Fitting a small binder to the strands of NapD

A protein surface built mostly from β-strands poses an awkward chemical problem. It tends to be shallow, and oily side chains lie close to charged ones, so a partner must cover the first kind without cutting the second off from water or a countercharge. Our target, the chaperone NapD from Rhodocyclales, presented such a surface, and we approached it with a 94-residue minibinder. All structures here were computed, and each mutation's effect was inferred from those predictions, with nothing measured.

The target sequence was: MNTTASEAISISSLIVGAQPAKAAAVRASLGTLAGVEVHAVTEDGRMIVTVEAASDDATVQAFETIRRLPGVLSAAMVYHRYESDPDGEV

The starting binder was: SPLEKQVELYKEAIKRVLIKYKERGIKDFEAVFVLEVDDPEGDEDEPSVFIITVKVEGGEVRVNYEAYGIKNPRLLRLLRELAEEVEEFARALQ

In the starting model, the binder's first helix lay across the target's strands. Binder Leu9, Tyr10, Glu12 and Val17 covered a patch that included target Ile11, Ile15, Ile48 and Val78, while binder Lys20 and Arg24 formed salt bridges with target Glu37 and Glu52. Alongside, the binder's first strand met the target's strand around Tyr79. A script chose the mutations, which were always in the binder. Each variant was built on and compared with the baseline, meaning the best design up to that point.

With Leu9Met and Ala13Gln, predicted affinity decreased. Leu9 had rested against target Ile15, Arg46 and Ile48, and the backbone of Ala13 had hydrogen-bonded to target Ser13. The variant could not be placed reliably on the target. Glutamine may have been too large where the helix came so close, though methionine could also have been responsible.

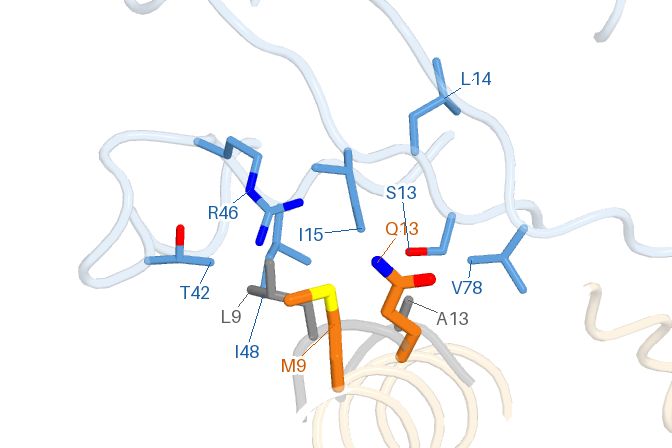
Ala13Gln and Leu9Met are shown near target Ser13, Ile15, Arg46 and Ile48, with old side chains gray, new ones orange and target residues blue. The close-ups each come from a single predicted structure, whose polar contacts are dashed; only those that persist from model to model count as bonds in the text.

Glu57Met had a negative predicted effect. Glu57, on the binder's second strand, had no consistent contact with the target, and the methionine variant's binding mode was uncertain. The contacts offered no explanation.

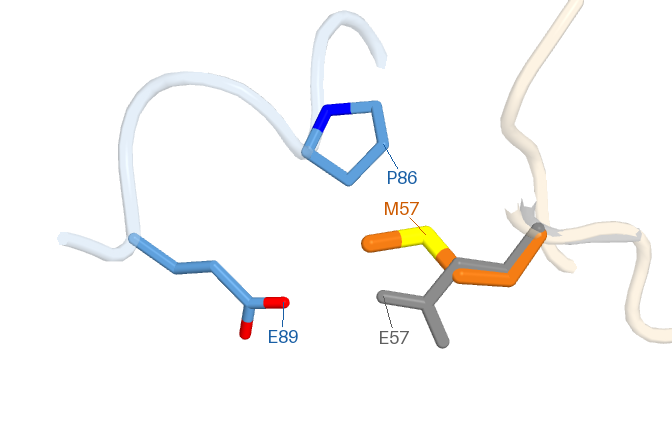
Glu57Met is shown near target Pro86 and Glu89, with the variant laid onto the earlier design's pose.

Val17Met, Asp28Trp and Val32Trp together lowered predicted affinity. Val17 had sat against target Ile11, Ser12 and Ser13, whereas Asp28 had no lasting contact and Val32 only grazed target Tyr79 to Arg81. No dependable complex emerged. Every replacement added bulk, so crowding was plausible, but we could not locate it.

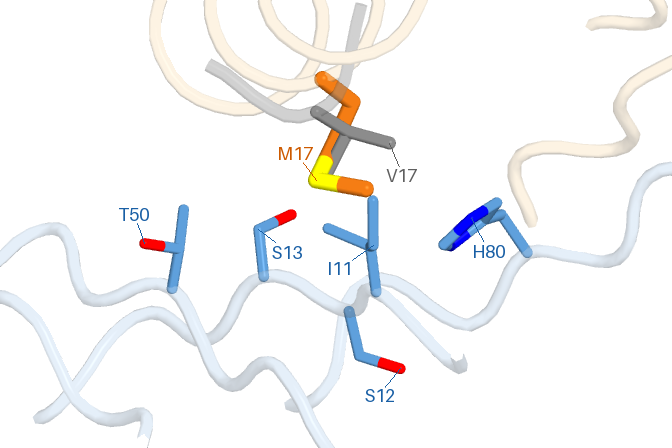
Val17Met is shown with target Ile11, Ser12 and Ser13.

For Arg16Phe, Lys20Gln and Glu57Asp, the predicted effect was negative. Arg16 had leaned on target His39, and Lys20 had lain along target Ile11 while pairing with Glu37; position 57 lay outside the interface. The new arrangement was unresolved, but neutral glutamine could not have kept the salt bridge, which may have contributed.

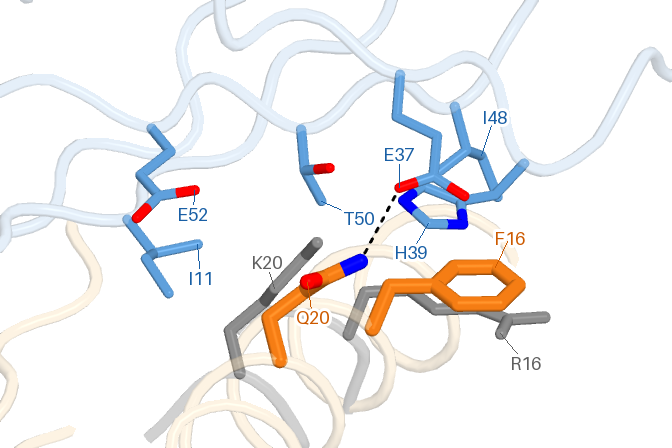
Lys20Gln and Arg16Phe are shown near target Ile11, Glu37 and His39.

Tyr10Glu with Ala13Gly brought a large decrease in predicted affinity. Tyr10 had covered target Ile15 and Val78, close to where Ala13 met target Ser13, and the variant found no well-defined position. A carboxylate is costly to bury against hydrocarbon, and glycine tends to loosen a helix, so either mutation could have hurt.

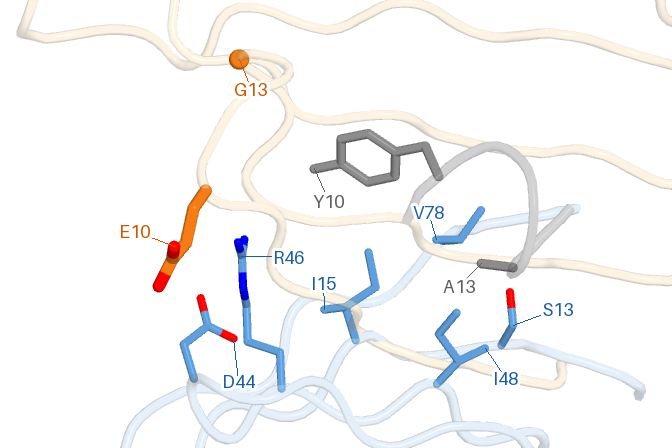
Tyr10Glu and Ala13Gly are shown near target Ser13, Ile15 and Val78, with the variant laid onto the earlier design's pose.

Glu30Gln, on its own, decreased predicted affinity. Glu30 had only brushed target Arg81, Tyr82 and Glu83, and the variant's placement was unreliable. Since glutamine keeps the shape of glutamate but drops its charge, an attraction to Arg81 may have mattered even at that distance.

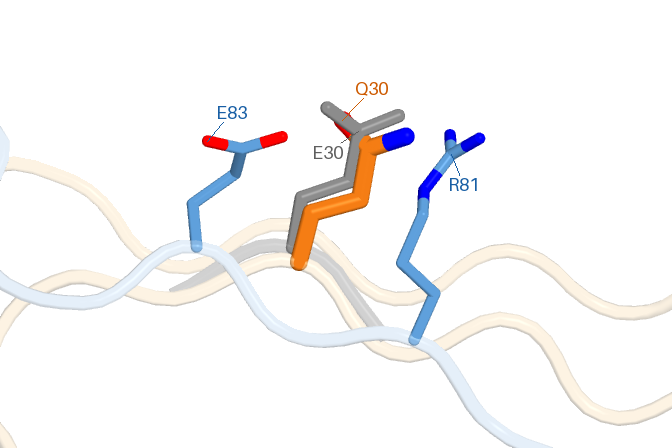
Glu30Gln is shown near target Arg81 and Glu83, with the variant laid onto the earlier design's pose.

With Lys5Leu and Glu12Met, predicted affinity increased. Lys5 had made no regular contact, but leucine settled against target Arg46, whose long side chain offers a hydrocarbon surface. Methionine kept glutamate's contact with target Ile48 without bringing a charge to it. Both mutations plausibly suited this oily patch, and the pair entered the baseline.

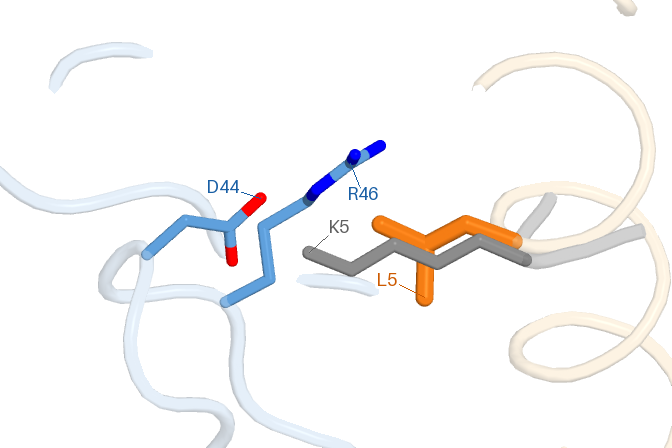
Lys5Leu is shown with target Asp44 and Arg46.

Tyr10His and Val17Thr had a negative predicted effect. Histidine still reached target Ile15 but lost Val78. Threonine hydrogen-bonded to target Ser13, giving up valine's packing against Ile11 to Ser13. Although binder Val34 gained contact with target Tyr79, trading nonpolar coverage for polar groups appeared unfavorable here.

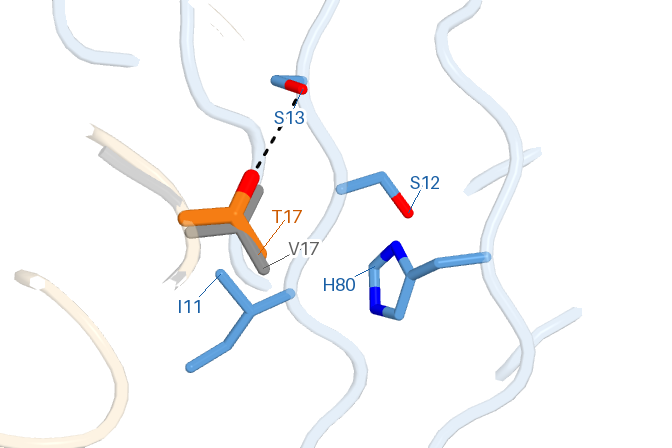
Val17Thr is shown with target Ile11, Ser12 and Ser13.

For Tyr21Lys and Val34Ser, the predicted effect was positive. Tyr21 had touched target Ile11 and Tyr82 and hydrogen-bonded to His80. Lysine instead lay against target Tyr79, hydrogen-bonded to it and formed a salt bridge with Glu83. The backbone partner of position 34 moved from target Tyr79 to Val78, suggesting that the strands had realigned. Binder Arg16 also gained a hydrogen bond to target His39, and binder Lys20 reached target Thr50. Either the new charge pair or the realignment could have helped, and both mutations were carried forward.

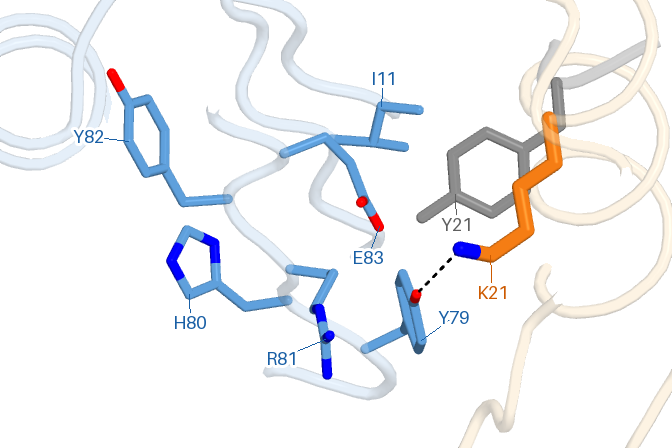
Tyr21Lys is shown with target Ile11, Tyr79, His80, Tyr82 and Glu83.

Lys20Glu, Ala31Met and Leu35Ser reduced predicted affinity sharply. Lys20 had by now been pairing with both Glu37 and Glu52 of the target; glutamate lost those salt bridges and the Thr50 contact, keeping only Ile11. Position 31 moved from target Tyr79 to Val78 and His80, position 35 stayed peripheral, and several helix contacts rearranged. Placing an acid beside the target's acids was the likeliest cause, though it was not tested separately.

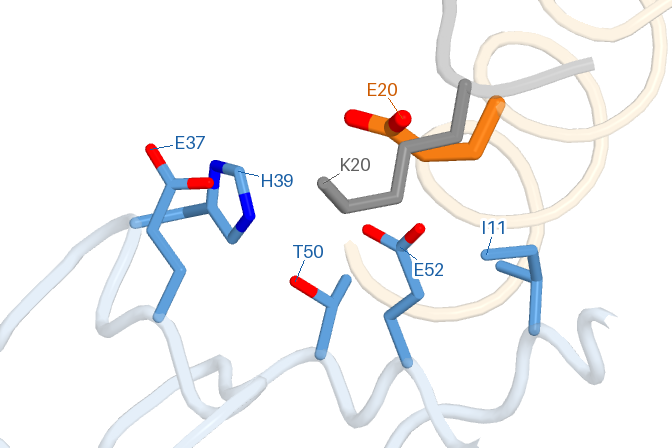
Lys20Glu is shown with target Ile11, Glu37, Thr50 and Glu52.

Ala31Ser with Val32Pro had a strongly negative predicted effect. The binder took up a different pose, in which serine had lost alanine's contact with target Tyr79. Position 32, previously skimming target Val78 and Tyr79, now made a backbone hydrogen bond to Arg81. Proline lacks an amide hydrogen and fits poorly within a strand, which may have disturbed the alignment.

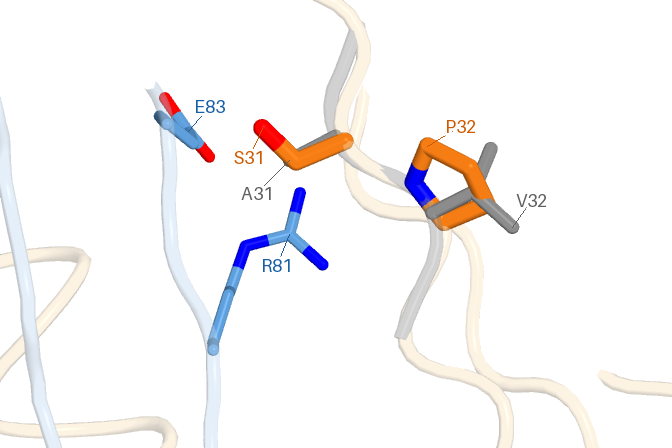
Val32Pro and Ala31Ser are shown near target Arg81 and Glu83, with the old binder laid onto the new pose.

Gln6Val, Arg16Met and Ala31Leu together raised predicted affinity. Position 6 remained at the fringe of target Arg46. Methionine kept arginine's packing on target His39 without its hydrogen bond, and leucine met target Val78 where alanine had met Tyr79. Binder Tyr10 lost Val78, but the helix gained elsewhere: Ala13 reached target Ile15, Arg24 reached target Ile11, and Lys21 hydrogen-bonded to the Ile11 backbone. Better nonpolar fit was a reasonable reading, with no single mutation to credit. All three joined the baseline.

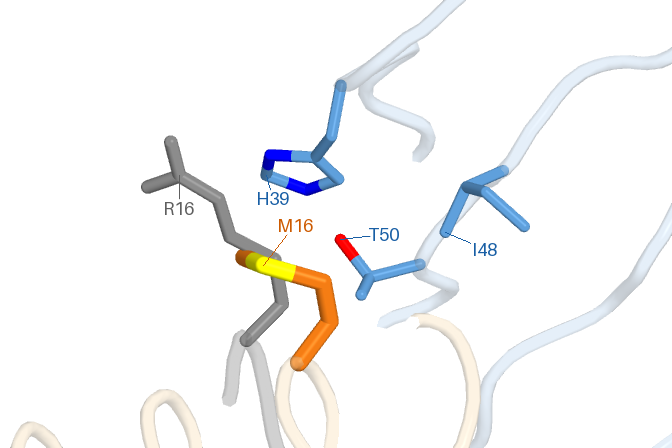
Arg16Met is shown with target His39, Ile48 and Thr50.

With Ile26Leu, Glu30Asp and Val32Trp, predicted affinity fell steeply. In this baseline, Ile26 nestled among target Ile11, Glu83 and Pro86. Glu30 made backbone hydrogen bonds with target Arg81 and Tyr82 and a salt bridge with Arg81, while Val32 paired with the backbone of target Tyr79. In the variant the pose shifted, leucine and aspartate hardly reached the target, and tryptophan retained only packing on Arg81. The loss of strand pairing probably accounted for much of the decline.

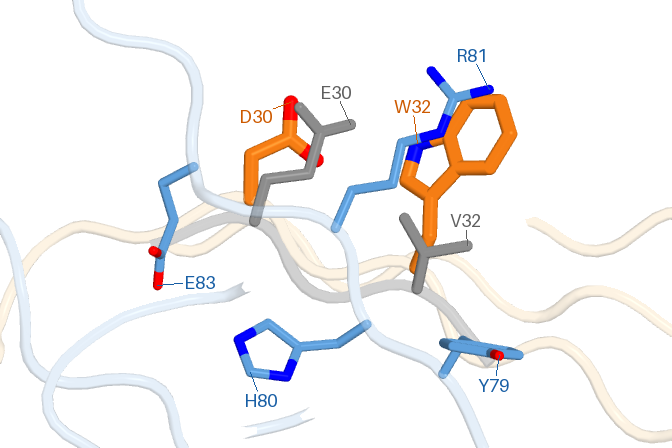
Glu30Asp and Val32Trp are shown near target Tyr79, Arg81 and Glu83, with the old binder laid onto the new pose.

Glu41Asp left predicted affinity essentially unchanged. Neither acid at this loop position engaged the target consistently, and the baseline kept its glutamate.

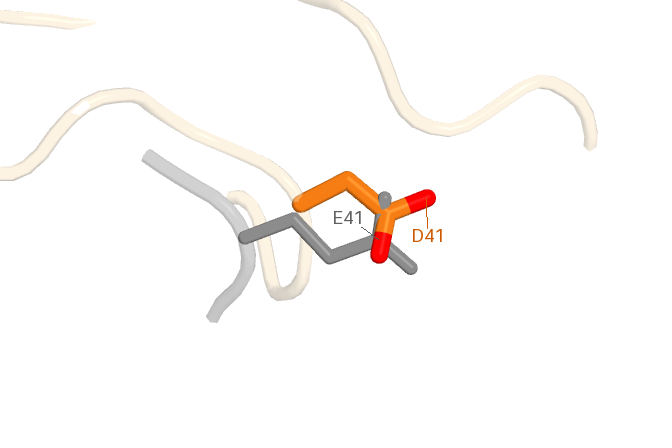
Glu41Asp is shown with no target residue close enough to be drawn.

For Glu30His and Phe33Ile, the predicted effect was large and negative. Histidine lost both the salt bridge to target Arg81 and the backbone pairing. Phe33 had spanned target Ile15, Ala76, Met77 and Val78, of which the smaller isoleucine kept only Val78. Both ends of the paired strand thus appeared to loosen.

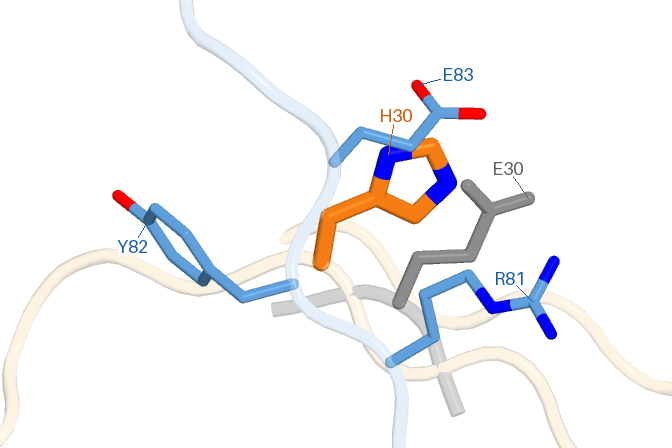
Glu30His is shown with target Arg81, Tyr82 and Glu83.

Met16Arg and Phe33Gly decreased predicted affinity substantially. Arginine still rested on target His39, but glycine left the patch under Phe33 largely uncovered, and binder Tyr10 and Ala13 lost target Ile15. Because earlier baselines had accommodated Arg16, removal of the aromatic ring seemed the stronger explanation.

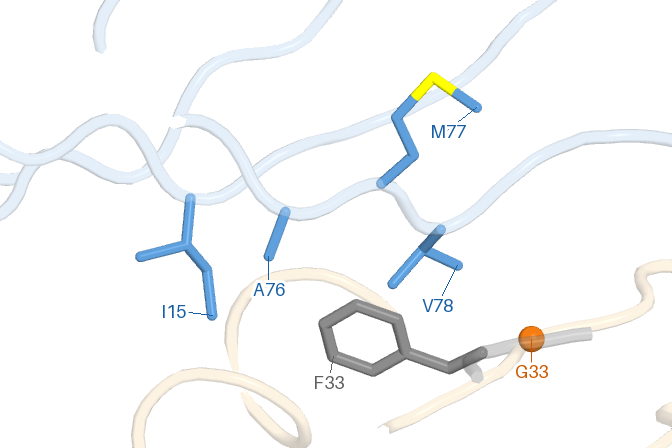
Phe33Gly is shown with target Ile15, Ala76, Met77 and Val78.

Lys21Glu alone had a strongly negative predicted effect. Lysine had packed against target Ile11, donated a hydrogen bond to its backbone and paired with Glu83. The variant yielded no trustworthy pose. Glutamate could not supply that hydrogen bond and would be expected to repel Glu83, consistent with a preference for positive charge here.

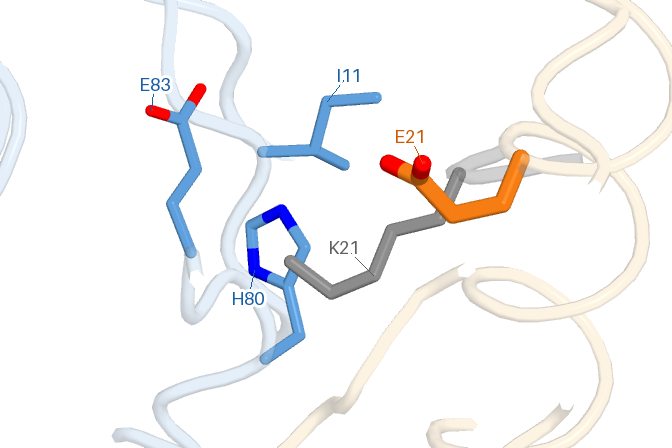
Lys21Glu is shown with target Ile11, His80 and Glu83.

Arg24Tyr with Lys27Arg produced a large drop in predicted affinity. Arg24 had lain over target Ile9 and Ile11 while pairing with Glu52, and Lys27 had contacted target Ser84 and Asp87. The variant's position was again uncertain. Lys27Arg preserved its charge, so the loss of the cation at position 24 was the more natural suspect.

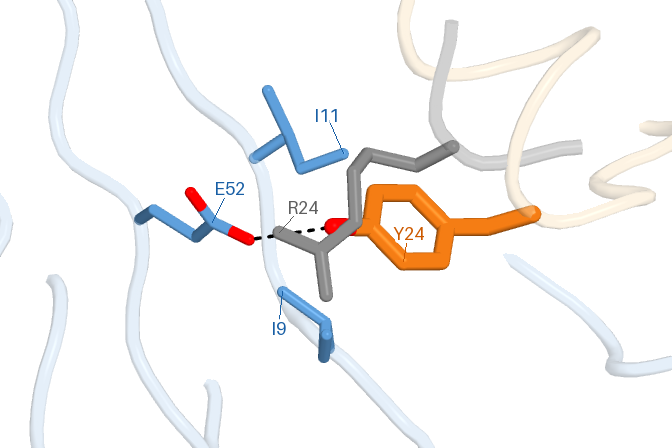
Arg24Tyr is shown with target Ile9, Ile11 and Glu52.

With Leu35Asn, predicted affinity increased. Both side chains made only glancing contact with target Ala76, so the contacts did not explain the gain. Asparagine was retained.

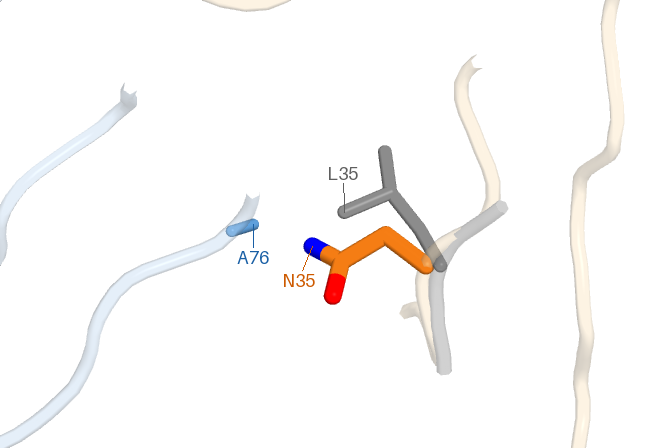
Leu35Asn is shown with target Ala76.

That variant was the best overall, with a confidently modelled interface and a predicted affinity far above that of the start. It carried Lys5Leu, Gln6Val, Glu12Met, Arg16Met, Tyr21Lys, Ala31Leu, Val34Ser and Leu35Asn.

Its sequence was: SPLELVVELYKMAIKMVLIKKKERGIKDFELVFSNEVDDPEGDEDEPSVFIITVKVEGGEVRVNYEAYGIKNPRLLRLLRELAEEVEEFARALQ

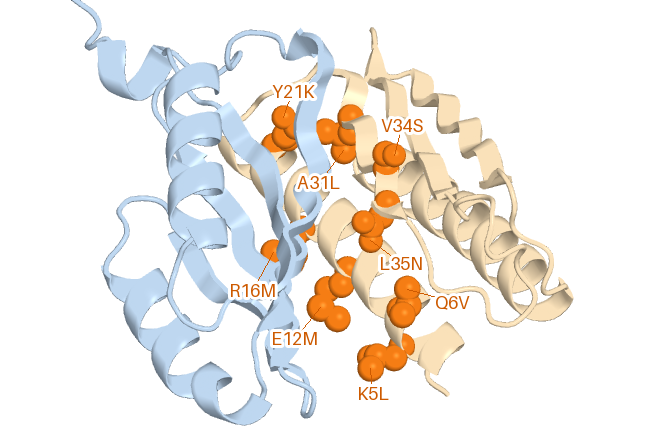
The final complex is shown with the target pale blue, the binder pale orange and side chains that differ from the start as orange spheres.

Taken together, the predictions favored a largely nonpolar cover for the target's strands. Binder Leu9, Tyr10, Met12, a small Ala13, Met16 and Val17 supplied it from the helix, over target Ser13, Ile15, His39, Ile48 and Val78, with Leu31 and the broad ring of Phe33 adding to it from the strand. They favored long cations at binder positions 20, 21 and 24, whose stems lay on target Ile11 and whose tips met Glu37, Glu52 and Glu83. They also favored an intact strand pairing, with binder Glu30 opposite target Arg81 and Val32 opposite Tyr79, continued by the loop around Ile26 against target Glu83 to Asp87.

The predictions argued against acids facing the target's glutamates, polar replacements at binder positions 10 and 17, a smaller residue at 33, proline or tryptophan at 32, and replacing Glu30. Most of these preferences came from mutations made in groups; only those for Lys21, Glu30 and the unexplained Asn35 and Glu57 rested on single mutations.